# Corrinoid adenosyltransferase minibinder: mutation notes

Target, a corrinoid adenosyltransferase from Sporomusaceae: MMIYTRGGDQGQTSLLDGTRVPKHSARVDSYGTIDELNSTLGFAKNFVEDAQIREQLHIIQRELFAVAAELADPSGREFSSKLTGEHITRFESWIDVYVARLNPAAKFIVPGSSKASGALHMARTVCRRAERLIIALAEQEPVNPLLLKYVNRLSDVLYTLARTVEEEQELMTEYSTKPLQ
Starting binder, a 66-residue minibinder: MSLGQMLKAMNKEELKEFLREVLEEAERRGIAAPNDGEFAEEYIRDADEEELKAIIIAFVMRIRLH

This is the structural model for those sequences.
Amino acid sequence: MMIYTRGGDQGQTSLLDGTRVPKHSARVDSYGTIDELNSTLGFAKNFVEDAQIREQLHIIQRELFAVAAELADPSGREFSSKLTGEHITRFESWIDVYVARLNPAAKFIVPGSSKASGALHMARTVCRRAERLIIALAEQEPVNPLLLKYVNRLSDVLYTLARTVEEEQELMTEYSTKPLQ
Amino acid sequence: MSLGQMLKAMNKEELKEFLREVLEEAERRGIAAPNDGEFAEEYIRDADEEELKAIIIAFVMRIRLH
């Protein structure tokens, strides 16, 4: 029965390499919260109308499966993700593009001004919690430092996407409510 | 044999079939398929072996937590 284990009823689970750990261990909390983040991004994606942002969220979701899988492997020998520094640089490039489009005189926007923005801010808070859990794990066991860099930069991506969606919706509302001349 | 060792022994077509079995089991348990059902089939069609292993691992670990 590789799909489930009977030890689950006793508060234990098996990791990718067969190691048994408590369900509340730092490693289980880490990949469990990355899984929660992935689901939260899926929820947010349903409210986002911008096709480019939807595609970027989809790309992130695919990559988060690899992040979670690597975290589920304490030995580092069962699963090797394709994550590299290029994924981090790509996030930085995405942020720079969106920030250049944002109005520098924009006033403070309350988080969650729309369903899409609210969902992206929720995803950002889950992402930050995942980062804290991975840091705690890394204090006890080896963790690929690229995973921490990825999750840290991802929270910046999610903030930037939420701000971009907020500004796009403000512009659409303004045009929709103003009389045409 | 651990899940990791089992996955190493599978070719791409075996991985696709196993992923379908894992998703069916997740559905039976009420854990749900991926965020939308078409996402899962799109992923199966287009994913390489590393991606197939990653989503299998994610759903098996989710099942083991519940």

Everything below about structure and binding was calculated by computer; none of it was tested at the bench.

1. The first mutant carried Ile57Leu, in helix 4 of the binder. Once the Ile57Leu variant was adopted, the binder was predicted to bind the target much more loosely, so the starting design stayed the running best. Ile57 had sat against Leu16, Ala69 and Phe79 of the target. Leu57 kept the first two but lost Phe79. Nearby, the binder's Lys53 also came away from Phe79, Met61 lost Leu15, and the Arg64 side chain lost its hydrogen bond to the backbone of the target's Ser14. Leucine is as greasy as isoleucine and the same size, so the different branching of the side chain was probably what fitted badly here.

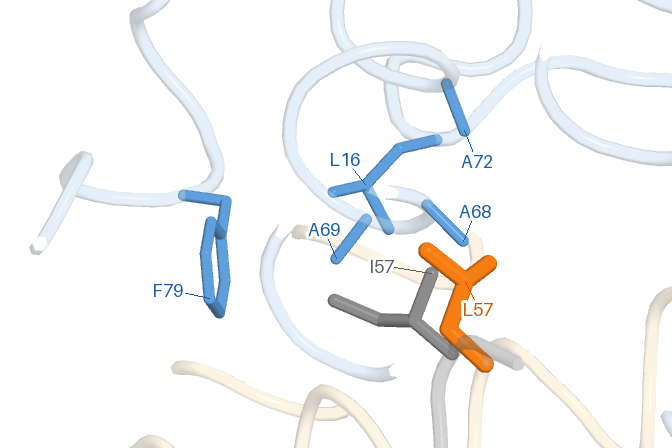
Close-up of Ile57Leu, with the old side chain in gray, the new one in orange and the target's residues, including Leu16, Ala69 and Phe79, in blue. In every panel, a dashed line is a polar contact in that particular model; the text counts only contacts that most of the models share.

2. The next mutant changed the same residue to an aromatic one, Ile57Tyr. Should Ile57Tyr have been adopted, the target was expected to be held much more weakly, and the starting design remained the running best. Tyr57 made new contacts with the target's Leu15, Leu16 and Ala72, and its side chain formed a hydrogen bond to the backbone of Ser14. In exchange, the contacts of Ile57 with Ala69 and Phe79 were gone. Binder Lys53 again left Phe79, and Ala54 left Ala66. The likely reason is size: tyrosine is much bulkier than isoleucine, and the added hydrogen bond did not appear to make up for the disturbed packing around it.

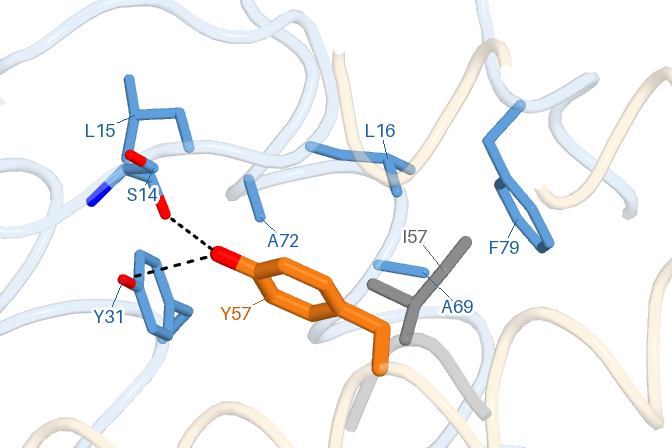
Close-up of Ile57Tyr beside the target's Ser14, Leu15, Leu16, Ala69, Ala72 and Phe79.

3. This mutant was a double, Ile57Arg/Met61Glu, with both residues in helix 4. After Ile57Arg/Met61Glu, the affinity for the target was predicted to be much lower, and the starting design was kept. Before the change, Ile57 rested on the target's Leu16, Ala69 and Phe79, while Met61 lay against Leu15, Leu16, Tyr31 and Ala72. The model could not place the double mutant reliably on the target, so there were no new contacts to compare. Putting two charged side chains where two greasy ones had met a largely nonpolar surface was the probable cause. Because the mutations were made together, the loss cannot be assigned to either one.

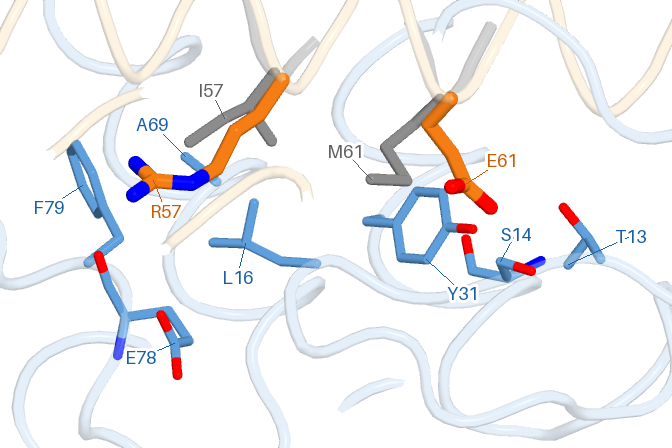
Close-up of Ile57Arg/Met61Glu, laid onto the earlier design's pose, near the target's Leu16, Tyr31, Ala69 and Phe79.

4. Further along helix 4, the next mutation was Arg62Lys. With Arg62Lys, the binder likely ranked alongside the running best, which was left unchanged. Arg62 of the binder had formed a salt bridge with Asp35 of the target. Lys62 kept that salt bridge and also lay against the same aspartate. Both side chains are positively charged, which probably explains why the swap made so little difference.

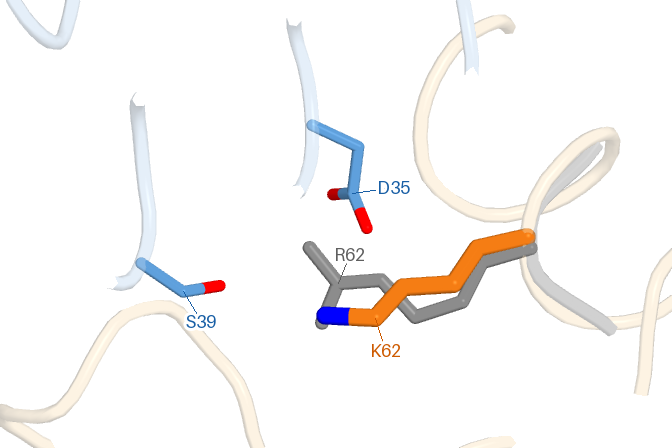
Close-up of Arg62Lys facing Asp35 and Ser39 of the target.

5. Glu42Met changed a residue in helix 3. Per the model, Glu42Met probably did not alter affinity for the target, and it was not carried forward. Glu42 had made only slight contact with the target's His58, and Met42 made no lasting contact at all. With so little touching the target at this position in either version, a near tie was unsurprising.

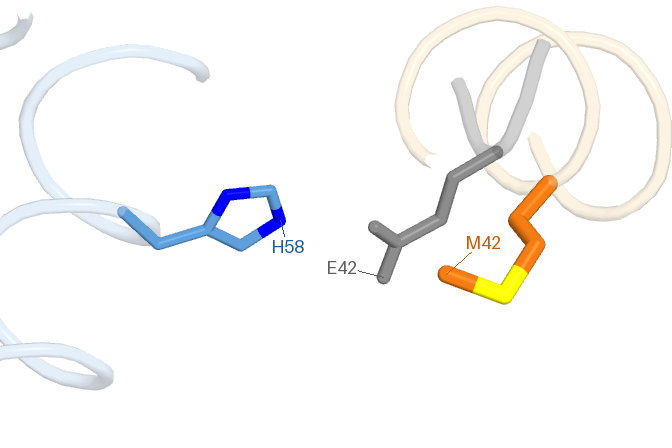
Close-up of Glu42Met near the target's His58.

6. Here two mutations came together, Asn35Asp/Leu65Ile, one in the loop before helix 3 and one near the end of helix 4. Once the Asn35Asp/Leu65Ile variant was adopted, the binder was predicted to bind the target about as before, so the starting design still stood. Asn35 had no lasting contact, and Asp35 of the binder only grazed the target's Asn46. At position 65, the backbone hydrogen bond to Lys23 survived. Leu65 had packed against Lys23 and Val28, and Ile65 packed against Val28 and Tyr31. Both side chains are greasy and similar in size, so one may simply have stood in for the other.

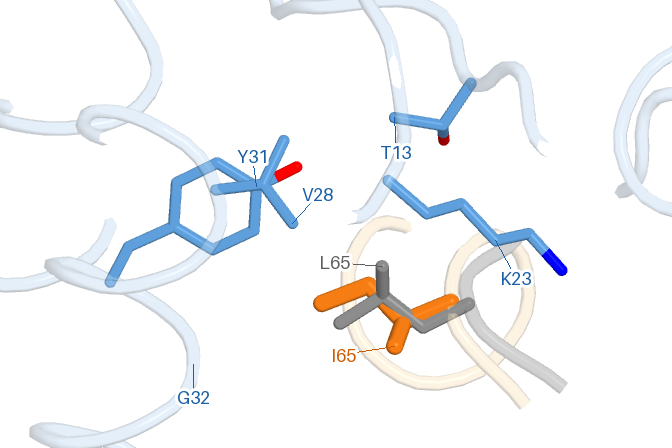
Close-up of Leu65Ile beside the target's Lys23, Val28 and Tyr31.

7. Back in helix 3, this mutant was Tyr43Trp. Should Tyr43Trp have been adopted, the target was expected to be held about equally tightly, and the running best did not change. Tyr43 had leaned on the target's Arg62 and Phe65, and Trp43 leaned on the same two residues. Elsewhere, the binder's Leu65 picked up a contact with Thr13. One large aromatic side chain had replaced another with the same neighbors, which fits the lack of a clear difference.

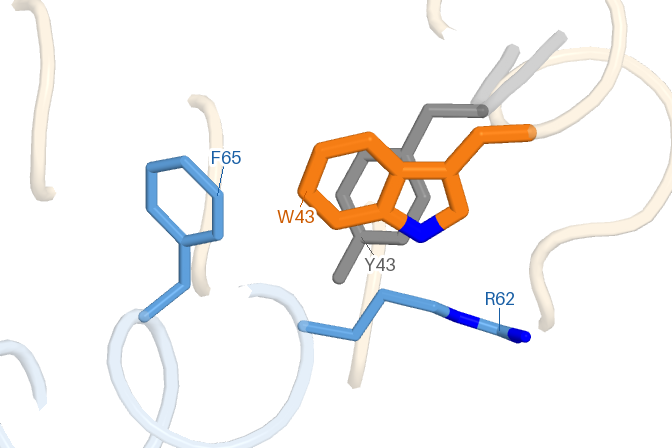
Close-up of Tyr43Trp against the target's Arg62 and Phe65.

8. Arg29Ile altered a residue in helix 2. After Arg29Ile, the affinity for the target was predicted to be about the same, and the mutation was not kept. Arg29 had lain against Tyr4 of the target, a contact that Ile29 did not replace. Two small gains appeared in helix 4, where the binder's Arg62 packed against Asp35 and Leu65 reached Thr13. The lost contact was probably worth little, or was offset by these gains; the model does not separate the two.

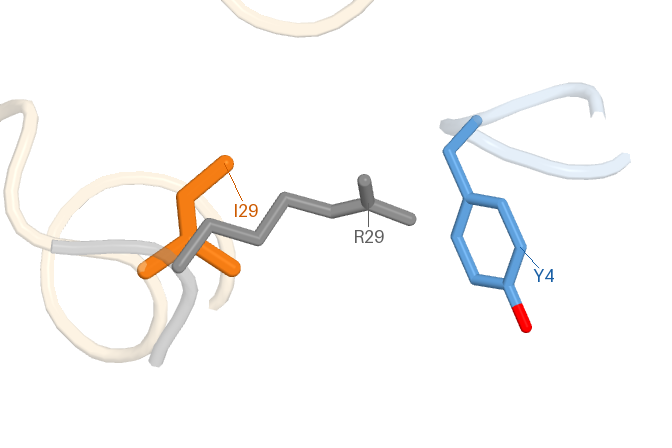
Close-up of Arg29Ile near the target's Tyr4.

9. Position 43 in helix 3 came up again, this time as Tyr43Ile. With Tyr43Ile, the binder likely ranked above the running best, and the mutant took its place. The contacts alone do not explain the gain. Tyr43 had packed against both Arg62 and Phe65 of the target, while Ile43 made only a light touch on Arg62. The one listed gain was the binder's own Arg62 settling against the target's Asp35. A smaller, nonpolar side chain may have suited the space better than a large aromatic one, but that is only a guess.

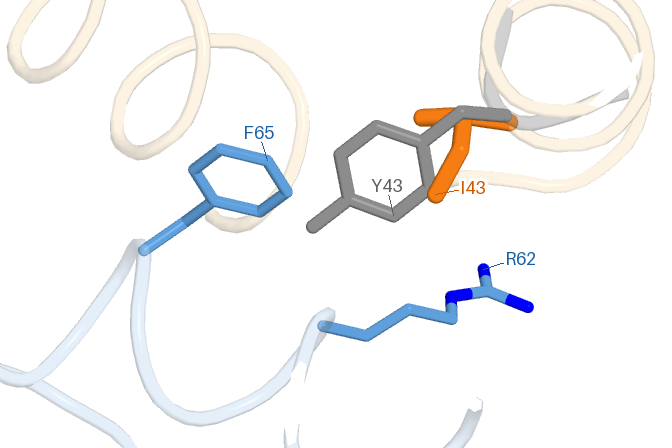
Close-up of Tyr43Ile beside the target's Arg62 and Phe65.

10. In helix 4, with Ile43 now in place, the mutation was Phe59Trp. Per the model, Phe59Trp probably boosted affinity for the target, and the mutant became the running best. Phe59 had packed against the target's Phe65, whereas Trp59 touched it only lightly, so direct contact at this position does not account for the result. What did appear was a salt bridge between the binder's Asp46, in helix 3, and the target's Arg62. That pairing of opposite charges may have contributed.

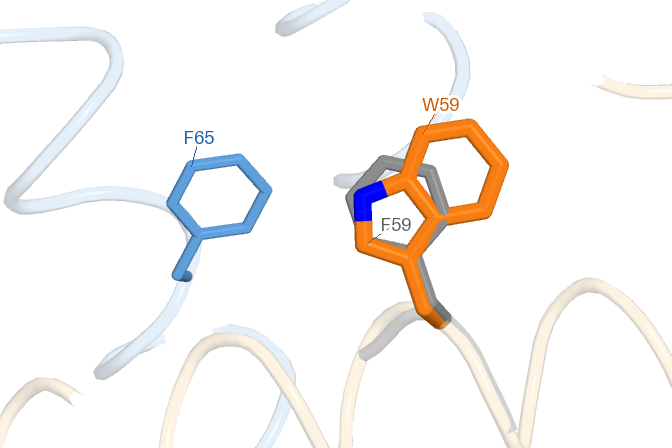
Close-up of Phe59Trp near the target's Phe65.

11. This mutant was a triple, Gly4Ala/Asn35Asp/Leu65Ile, spread over helix 1, the loop before helix 3 and the end of helix 4. Once the Gly4Ala/Asn35Asp/Leu65Ile variant was adopted, the binder was predicted to bind the target more tightly, and all three mutations were carried forward. Ala4 kept the backbone hydrogen bond that Gly4 had made with Leu16, and its methyl group added packing against Leu16 and Glu78. The binder's Asp35 just grazed the target's Asn46, where Asn35 had made no lasting contact. Leu65 had packed on Val28; Ile65 packed on Val28 and Tyr31 and had a backbone hydrogen bond to Lys23. There were losses too: Lys8 let go of the Arg77 backbone and its packing on Glu78, and Phe39 left the target's Arg62. The small extra nonpolar surface of Ala4 may have helped. Asn35Asp/Leu65Ile had given no clear change in the starting design, but the background was now different, so the credit cannot be settled on Gly4Ala.

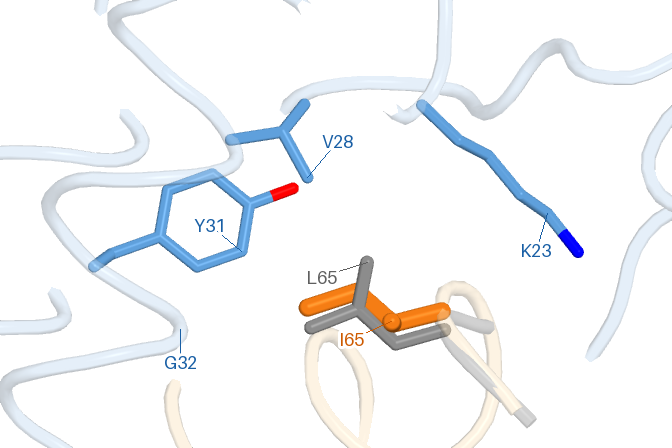
Close-up of Leu65Ile, from the triple mutant, beside the target's Lys23, Val28 and Tyr31.

12. Two loop residues changed together in Ile31Val/Ala47Gly. Should Ile31Val/Ala47Gly have been adopted, the target was expected to be held more tightly, and the double mutant became the running best. Neither residue gained a contact of its own: position 31 had none before or after, and position 47 merely brushed the target's Arg62 in both versions. The changes came from their neighbors. The binder's Asp35 formed a salt bridge with the target's Lys45, Glu42 made a hydrogen bond to His58, and Phe39 packed against Arg62 again. Against that, Ile43 lost Arg62, and the binder's Arg62 lost its hydrogen bond to Ser39. The new charge pairing may have helped, but how the two mutations led to it is unclear, and their effects were not separated.

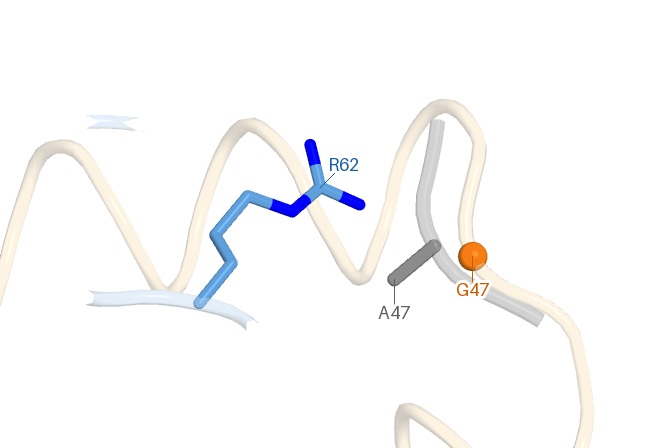
Close-up of Ala47Gly near the target's Arg62.

13. Ile55Leu, in helix 4, was tested next. After Ile55Leu, the affinity for the target was predicted to be about the same, and Ile55 was retained. Both Ile55 and Leu55 packed against the target's Phe65. The mutant lost two contacts elsewhere, Ile43 on Phe65 and the salt bridge from the binder's Asp46 to Arg62, without a clear penalty. The two side chains are equally greasy and equal in size, which probably made them interchangeable here.

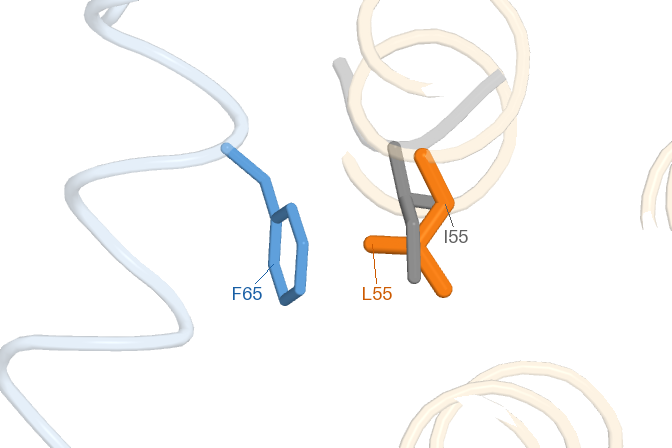
Close-up of Ile55Leu against the target's Phe65.

14. A triple mutant followed, Ile43Phe/Lys53Arg/Ile65Ala, with one change in helix 3 and two in helix 4. With Ile43Phe/Lys53Arg/Ile65Ala, the binder likely ranked alongside the running best, and none of the three was kept. Phe43 packed on Arg62 as well as Phe65, where Ile43 had only Phe65. Arg53 had a weaker touch on Phe79 than Lys53. Ala65 kept only faint contact with Thr13, Lys23 and Val28, losing Tyr31 and its steady backbone hydrogen bond to Lys23, though the backbone of His66 made one instead. The salt bridge from the binder's Asp46 to Arg62 was also lost. Gains and losses may have cancelled, but the three effects cannot be told apart.

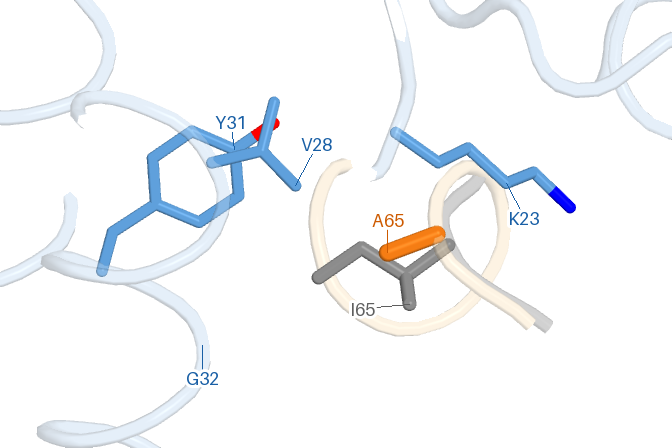
Close-up of Ile65Ala, from the triple mutant, near the target's Lys23, Val28 and Tyr31.

15. Ile65Leu put back the side chain of the starting design at position 65. Per the model, Ile65Leu probably did not alter affinity for the target, and Ile65 stayed. Leu65 kept the backbone hydrogen bond to Lys23 and the packing on Val28 but gave up Tyr31. That one contact seems to have counted for little, as the two side chains are alike in size and greasiness.

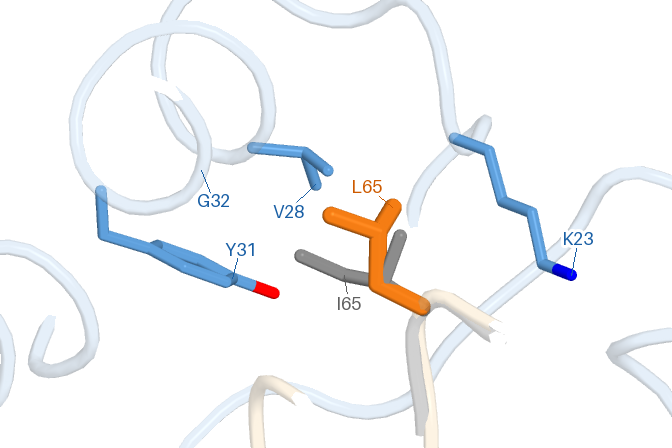
Close-up of Ile65Leu beside the target's Lys23, Val28 and Tyr31.

16. The mutant Glu38Gly/Ile65Arg paired a change in helix 3 with one near the end of helix 4. Once the Glu38Gly/Ile65Arg variant was adopted, the binder was predicted to bind the target about as before, and the running best was unchanged. Glu38 had packed against His58, and Gly38, with no side chain, made no lasting contact. Arg65 kept everything Ile65 had, namely the backbone hydrogen bond to Lys23 and the packing on Val28 and Tyr31. It also reached Gly32 and formed a salt bridge with the target's Asp35. The new charge pair may have made up for the contact lost at position 38, but the two were not tested apart.

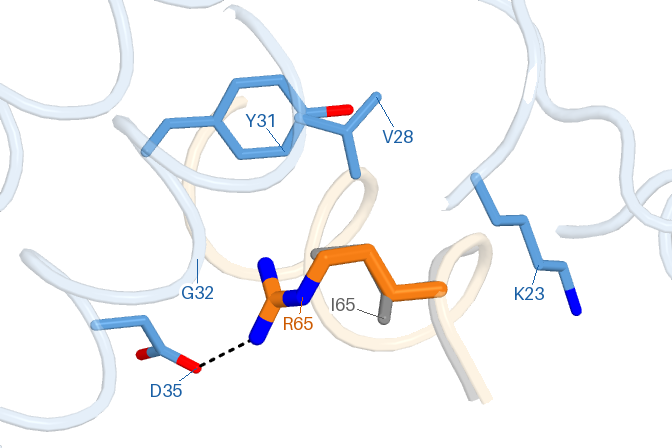
Close-up of Ile65Arg near the target's Lys23, Val28, Tyr31, Gly32 and Asp35.

The overall best was the mutant from paragraph 12, which carried Gly4Ala, Ile31Val, Asn35Asp, Tyr43Ile, Ala47Gly, Phe59Trp and Leu65Ile. It was predicted to bind far better than the starting design.

Final binder: MSLAQMLKAMNKEELKEFLREVLEEAERRGVAAPDDGEFAEEIIRDGDEEELKAIIIAWVMRIRIH

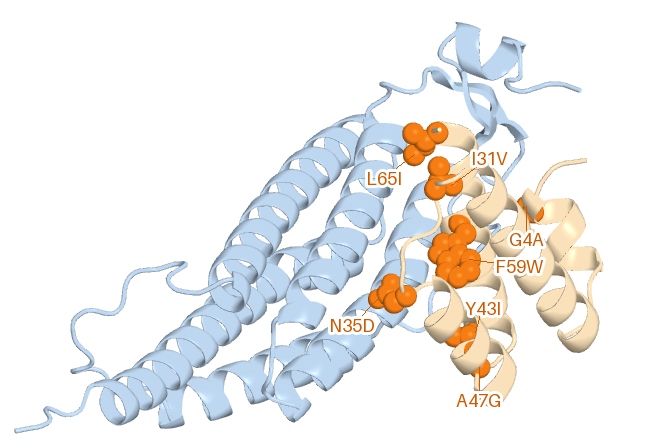
The whole final complex, with the target in pale blue, the binder in pale orange and the side chains that differ from the start shown as orange spheres.

## What this target wants from a binder

The predictions favored a binder whose helix 4 laid a greasy face against the target. Position 57 was the most sensitive one tested. It wanted isoleucine, against Leu16, Ala69 and Phe79; leucine and tyrosine each cost a great deal there. Met61 filled the neighboring space by Leu15, Tyr31 and Ala72. Charge at 57 and 61 together is best avoided, although the share of each was never isolated.

Around the target's Phe65, the predictions favored nonpolar side chains but were less strict. Position 55 took isoleucine or leucine equally well. Position 59 did better with tryptophan than phenylalanine. At position 43, isoleucine beat tyrosine, tryptophan was no better than tyrosine, and phenylalanine was tested only in a triple mutant that made no clear difference.

At the edges, matching charge was the pattern. The target's Asp35 was met by a positive side chain at position 62, where arginine and lysine did equally well. The target's Glu78 was paired with Lys8, and its Arg62, Lys45 and Lys82 faced acids on the binder. Not every such contact was essential: the Asp46 salt bridge disappeared in two mutants with no clear loss.

Position 65 was forgiving. Leucine and isoleucine were equivalent in the direct swap, while alanine and arginine were tolerated in combinations. Alanine at position 4 and the loop changes at 31, 35 and 47 belonged to improved designs, but only as groups, so their separate value remains open.